# A nanobody against a Lachnospira eligens nucleotidyltransferase domain

Our target is a polymerase beta nucleotidyltransferase domain-containing protein from Lachnospira eligens, or possibly one domain of it.

Target sequence: MSADKGAILNMKYNLPDRILREIVSFAKEHSITKIILFGSRARGTNTERSDIDIAVYGGDFDGFYWDVKEKTHSLLMFDIVQADVSISDELKEEIEKDGVVIYEKA

The site takes in a helical stretch near the target's N-terminus, a strand and tail at its C-terminus, and neighbouring helices and loops. Our binder is a nanobody that reaches it mainly through three loops, CDR1, CDR2 and CDR3.

Starting design: QVQLVESGGGLVQAGGSLRLSCAASGSIDSGDVMGWYRQAPGKERELVAAITGSGRTLYADSVKGRFTISRDNAKNTVYLQMNSLKPEDTAVYYCNFLRLILTDRGLEDYDYWGKGTPVTVSS

This is the structural model for those sequences.
């Protein structure tokens, strides 16, 4: 991937590269079908200390959840929502408005 | 698929201004990136500016302070306002649409390119 695409990827996902790679690895292991970044990082209004807010669809949610909480190399807090079960109308609207798909099973 | 149509290029005197437009056909979500690249004769294509659907921007150092990228999501159109133009800005300017998808097979990226619009800045 060219240096330009690396800078664009960082701009788009607004996540440290190691964290993004770890999330994708756990998603693959647990057959997650989609992950959407939401909240301040998706809007670009975050600080470096802001939480990482992700909505997770399909697969083994509990396995994915605990891998992220226990095994990621991150000092940042994760807000991990099981979005294919039950979420508030407010959160659903936020994801539709501002959400950025960061992982999708092919 | 995505099709891109650029306009606004031409001949301009050094110190002048041009505004490039690029209209995209198709659906653009907030995570997709649009931007401008340029290629001068004998040189590699280089990034000029990029913008996300949410308005986050990235500029090449050589154009910061002189060029402004903006985006109208309702029209699926991206603009490049080029001020204080220099002869070194002479190039063919290409609109780019970049869809980045992380999948279980890795990072998949899909580039779509316009045909390019020539910009010539004379002394």
């Amino acid at each position: 991937m060219s240096a330009d695409k690396g800078a664009i990827l960082n701009m788009k996902y607004n996540l440290p590269d190691r964290i993004l790679r770890e999330i994708v690895s756990f998603a693959k292991e647990h057959s997650i079908t989609k992950i959407i970044l939401f909240g301040s990082r998706a809007r670009g209004t975050n600080t470096e200390r802001s939480d990482i807010d992700i909505a997770v669809y399909g697969g083994d949610f509990d396995g994915f959840y605990w891998d992220v909480k226990e095994k990621t190399h991150s000092l940042l807090m994760f807000d991990i929502v099981q979005a294919d079960v039950s979420i508030s109308d407010e959160l659903k609207e936020e994801i539709e408005k501002d959400g950025v798909v960061i992982y999708e099973k092919a | 698929q995505v099709q891109l149509v650029e306009s606004g290029g031409g001949l301009v005197q050094a110190g002048g201004s041009l505004r490039l437009s690029c209209a995209a056909s198709g659906s653009i979500d907030s995570g997709d990136v649009m931007g401008w690249y340029r290629q001068a004769p004998g040189k590699e294509r280089e990034l000029v500016a990029a913008i996300t659907g949410s308005g986050r921007t990235l500029y090449a150092d050589s154009v910061k302070g002189r060029f402004t990228i903006s985006r109208d999501n309702a029209k699926n159109t991206v603009y490049l306002q080029m001020n204080s133009l220099k002869p070194e800005d002479t190039a063919v300017y290409y609109c780019n649409f970049l869809r980045l998808i992380l999948t279980d097979r890795g990072l998949e990226d899909y580039d779509y390119w316009g045909k390019g619009t020539p910009v010539t800045v004379s002394s």

Residues are numbered sequentially along each chain, without an antibody numbering scheme. Every structure here is computed, and every outcome is a judgement of a modelled interface, not a measurement. Each step mutates the running best and is compared with it.

## CDR1 and the target's C-terminal region

We begin with S30T in CDR1 and D104T in CDR3, which together are expected to hurt. Threonine at 30 keeps serine's hydrogen bond to the backbone of target Gly99. At 104, threonine still touches target Lys105, but loses aspartate's packing against target Lys28 and its hydrogen bond to the backbone of target Ala106. An acid plausibly suits these lysine-rich surroundings, though the pairing prevents us from assigning blame. We keep the starting design.

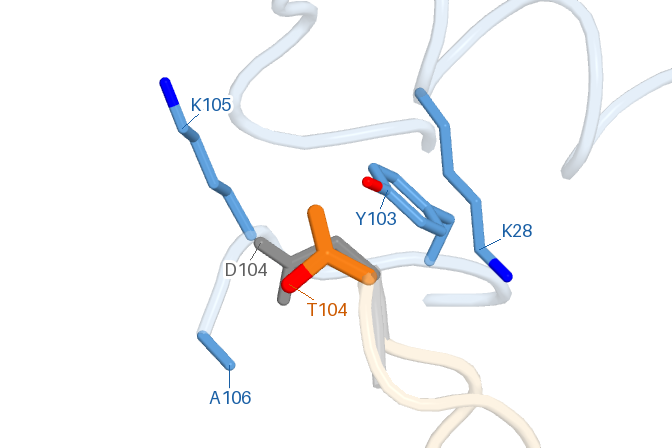
D104T near target Lys28, Lys105 and Ala106, with the old side chain in gray, the new one in orange and target residues in blue. Only one of the repeated predictions is pictured each time, with dashes for its possible hydrogen bonds; the text follows the consensus of the predictions, so the two can differ.

Next is S30F, and the modelled interface improves. The binder gives up the hydrogen bond to target Gly99 and lays a ring against target Asp98 and Val100, while its Ser54 gains contact with target Arg43. A broad, flat side chain probably covers this patch better than a small hydroxyl can. Phe30 is carried forward.

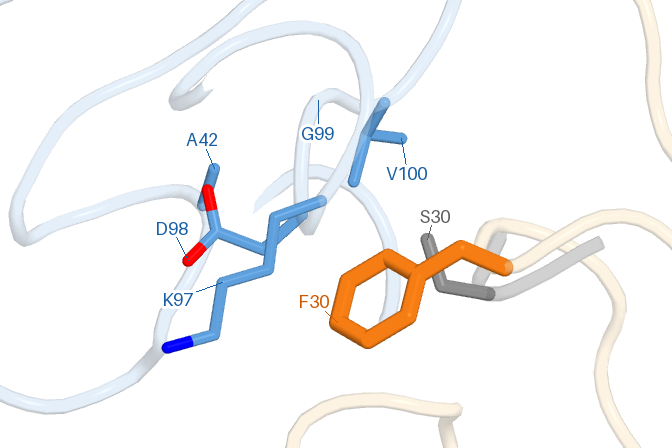
S30F beside target Asp98, Gly99 and Val100.

## The N-terminal helix and the CDR3 strand pairing

With T57H in CDR2 and L98E in CDR3, the design ranks higher. Position 57 only grazes target Met11, before and after. At 98, leucine's packing on target Lys5 and Ile8 gives way to a salt bridge with Lys5. Charge pairing is a tempting explanation, but neither mutation is tested alone. Both join the running best.

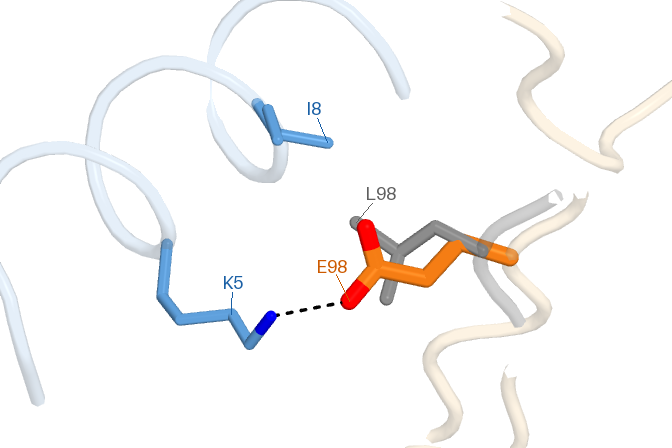
L98E with target Lys5 and Ile8.

L102A, in CDR3, is predicted to be damaging. The binder's leucine rests on target Tyr13, Leu20 and Val24, and alanine loses that packing, keeping just the backbone-to-backbone hydrogen bond with target Glu104. In this design, nothing seems to make up for the lost hydrophobic contact, so leucine stays.

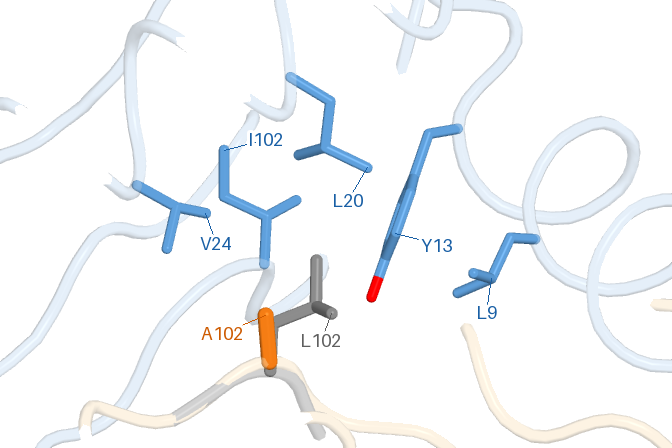
L102A among target Tyr13, Leu20 and Val24.

Now we combine T52P in CDR2 with L102R, and the nanobody is predicted to bind more tightly. Proline sits against target Met11, as threonine did. Arginine keeps target Val24 and the backbone pairing but lets go of target Tyr13 and Leu20. Elsewhere, binder Arg56 gains a hydrogen bond to target Asn46, and binder Glu98 loses its salt bridge. Proline may steady CDR2, although this step alone cannot apportion the credit. We adopt both mutations.

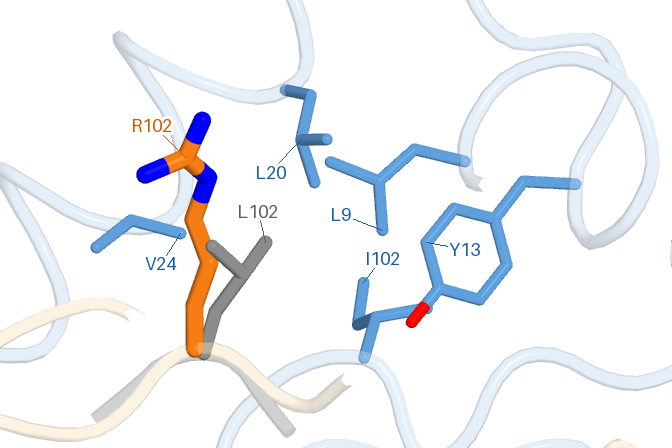
L102R among target Tyr13, Leu20 and Val24.

## Where CDR2 and the CDR3 tip meet the target

For H57F with R105F, the modelled interface deteriorates sharply, and no reliable pose emerges. Beforehand, binder His57 merely brushes target Met11, and binder Arg105 lies against target Ala106. Arginine's charge may suit the end of the target chain better than a nonpolar ring, but these light contacts do not explain so large a drop. Neither mutation is kept.

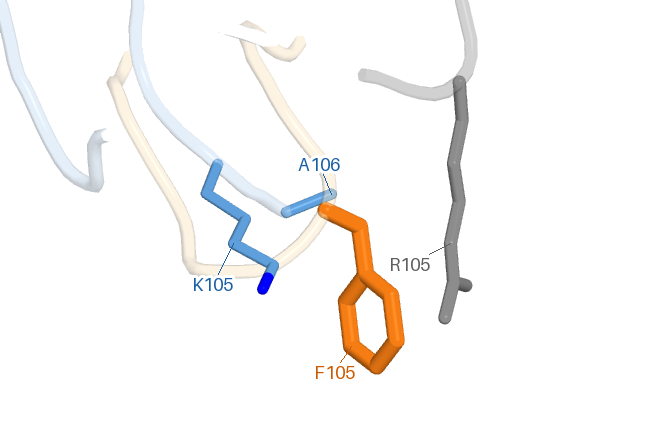
R105F laid onto the earlier design's pose, with target Lys105 and Ala106.

F30Y together with R56Y ranks far lower, again without a dependable pose, and we drop the pair. Binder Phe30 had covered target Asp98 and Val100. Arg56, in CDR2, had hydrogen-bonded to the backbones of target Met11, Lys12 and Arg41, and to Asn46. Tyrosine cannot reproduce that spread of donors, which makes R56Y the likelier cause.

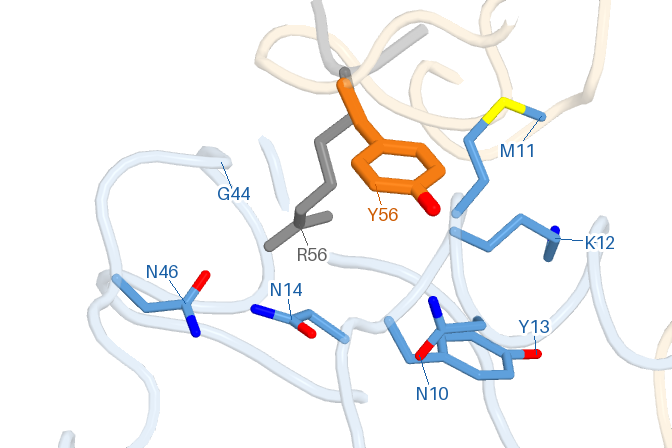
R56Y laid onto the earlier design's pose, near target Met11, Lys12 and Asn46.

The pair G31H and T103W is expected to hurt badly. In the running best, Gly31 of CDR1 makes a backbone hydrogen bond to target Lys12, and Thr103 of CDR3 leans on target Glu104. Either large ring might crowd a close approach, but the variant cannot be placed with confidence, so we cannot say which. The small residues stay.

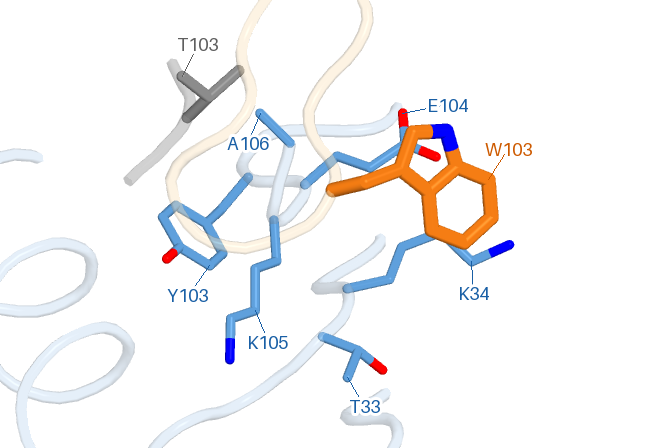
T103W laid onto the earlier design's pose, near target Tyr103, Glu104 and Lys105.

R102A is predicted to be advantageous and becomes the running best. Alanine preserves arginine's contact with target Val24 and the backbone bond to target Glu104, while binder Ile101 gains packing on target Tyr103. Perhaps a methyl lets the loop settle against the strand without holding a charge near nonpolar residues.

Notice that alanine lost to leucine earlier, when position 52 was threonine. That lower-ranked variant differs from this one only by T52P, so the comparison credits Pro52. Leucine at 102 is never tested alongside the proline.

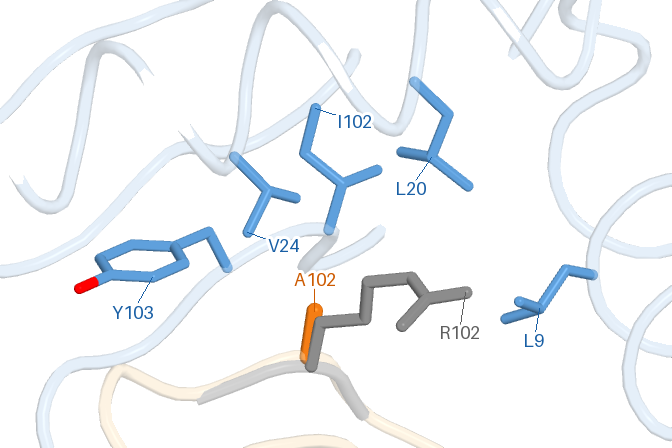
R102A near target Leu20, Val24 and Tyr103.

## The patch around target Asp98 and Arg43

When F30L is paired with D111G in CDR3, the design is predicted to bind much more weakly. Leucine holds target Asp98 but misses Val100, and glycine loses aspartate's faint touch on target Met1. Binder Arg56 also loses its bonds to the backbones of target Met11 and Lys12. The missing ring may matter, and so may the added flexibility of glycine. We keep neither.

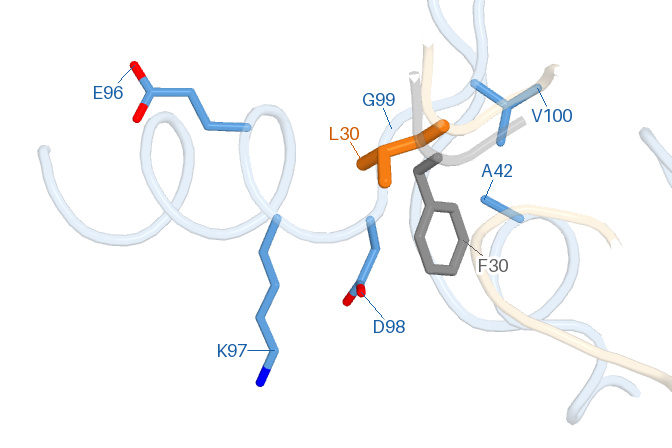
F30L beside target Asp98 and Val100.

F30Q, on its own, is predicted to be severely damaging. Glutamine only skims target Lys97, Asp98 and Gly99, and binder Val33 and Ala50 lose their packing on target Met11. A flexible, polar side chain apparently cannot replace the ring, whose influence seems to reach beyond its own patch. Phe30 stays.

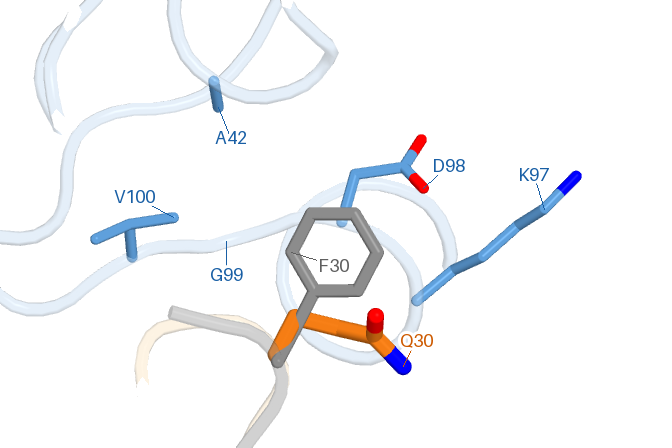
F30Q beside target Lys97, Asp98 and Gly99.

With S54Y in CDR2, the design ranks far lower and has no trustworthy pose. Serine tucks against target Arg43, where there may simply be too little room for tyrosine. We retain the serine.

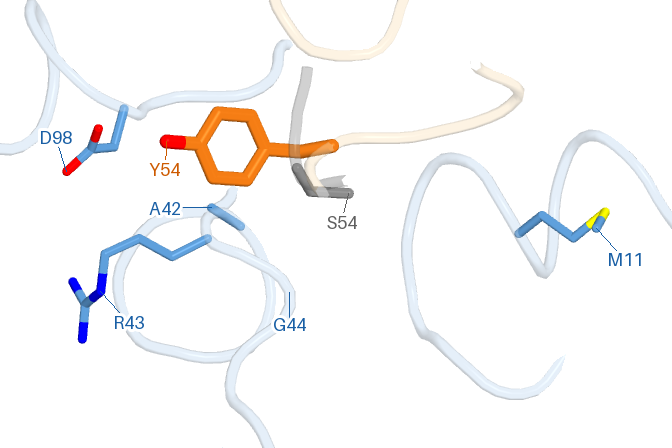
S54Y laid onto the earlier design's pose, near target Ala42, Arg43 and Gly44.

F30Y alone is predicted to be tolerated, ranking about level with the running best, which stays as it is. The ring still covers target Asp98 and Val100, and the hydroxyl adds a hydrogen bond to the backbone of target Ala42 without a clear benefit. This strengthens our suspicion of R56Y in the earlier pair, although position 102 has changed since then.

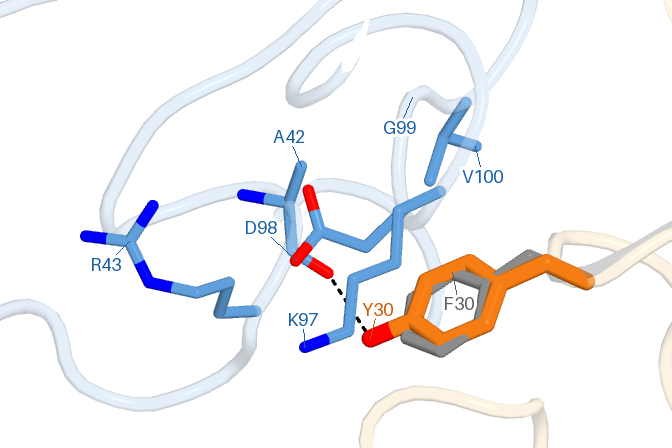
F30Y with target Ala42, Asp98 and Val100.

## Target Met11, Lys5 and the strand edge

Under P52W and D109Q, the modelled interface deteriorates drastically, leaving no credible pose. Binder Pro52 had rested on target Met11, and Asp109 in CDR3 had formed a salt bridge with target Lys5. Tryptophan may be too bulky, and glutamine removes the charge. Either could be responsible, and both are discarded.

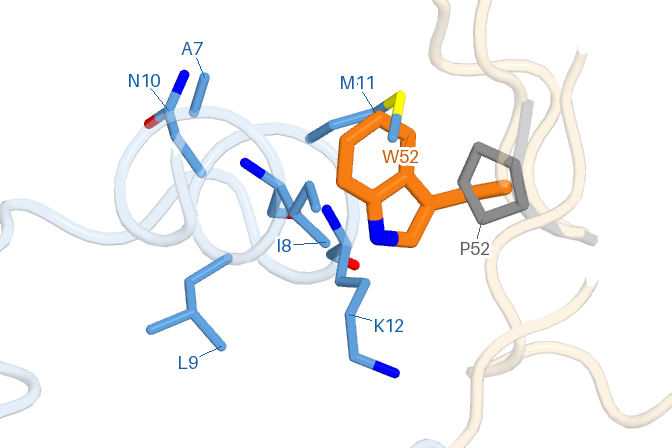
P52W laid onto the earlier design's pose, near target Ile8, Met11 and Lys12.

A102V is expected to hurt. Valine keeps target Val24 and the backbone pairing, and even reaches target Leu9. But binder Ile101 comes away from target Val101 and Tyr103, and binder Thr103 from target Glu104. Branching so close to the backbone may nudge the loop off the strand, so we stay with alanine.

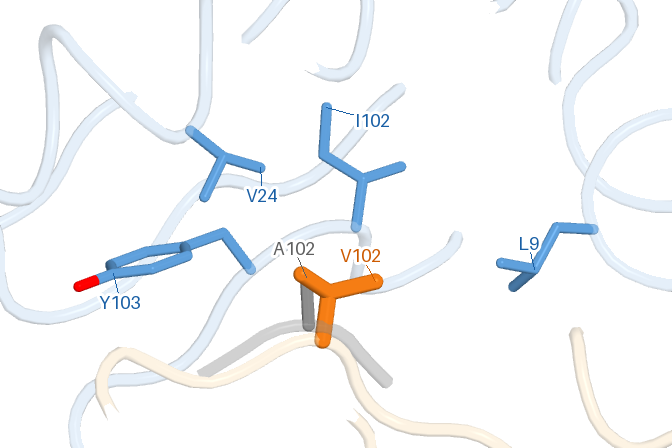
A102V with target Leu9, Val24 and Tyr103.

D104R is predicted to be highly damaging, and no convincing pose is found. The binder's aspartate had packed against target Lys105 and hydrogen-bonded to the backbone of target Ala106. Arginine brings a long, positive side chain toward target Lys28 and Lys105, where repulsion is plausible. That agrees with the earlier drop involving threonine here, and Asp104 stays.

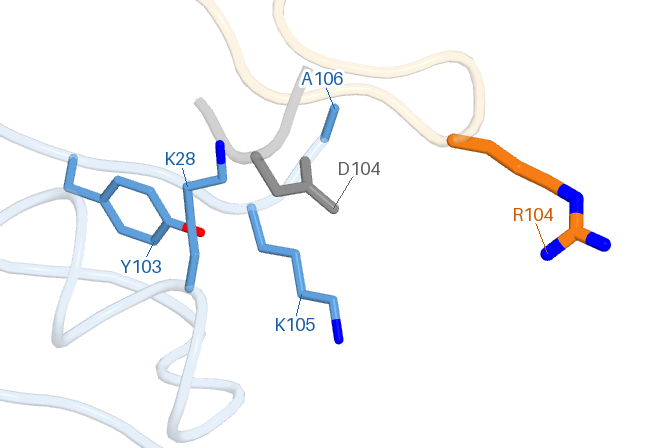
D104R laid onto the earlier design's pose, with target Lys28, Lys105 and Ala106.

## The interface as a whole

The overall best design carries S30F, T52P, T57H, L98E and L102A. It ranks far higher than the start, and its predicted interface is a confident one.

Final design: QVQLVESGGGLVQAGGSLRLSCAASGSIDFGDVMGWYRQAPGKERELVAAIPGSGRHLYADSVKGRFTISRDNAKNTVYLQMNSLKPEDTAVYYCNFERLIATDRGLEDYDYWGKGTPVTVSS

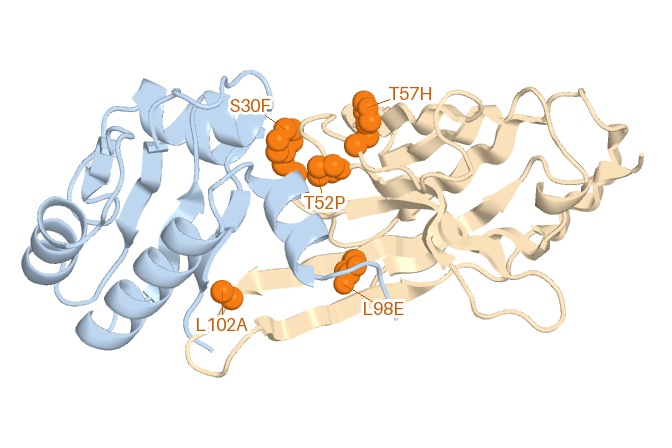
The whole final complex, with the target in pale blue, the binder in pale orange and the side chains that differ from the start as orange spheres.

So what does this target want? The predictions favor an aromatic ring at binder position 30, phenylalanine or tyrosine, over target Asp98 and Val100. Around target Met11 they favor compact binder residues, with Pro52 alongside Val33 and Ala50, and the hydrogen bonds of Arg56 nearby.

In CDR3, they favor nonpolar Leu100 on the target's N-terminal helix and Ile101 on its strand. Position 102 pairs with the backbone of target Glu104 and, with Pro52 present, does better as alanine than as arginine or valine. Binder Asp104 belongs beside target Lys105, and binder Asp109 opposite target Lys5, though the latter is never tested alone.

The predictions argue against glutamine at binder position 30, a bulky ring at 54 and a positive charge at 104. Large aromatics at 31, 52, 56, 57, 103 and 105 also deserve caution, but that evidence comes only from paired mutations.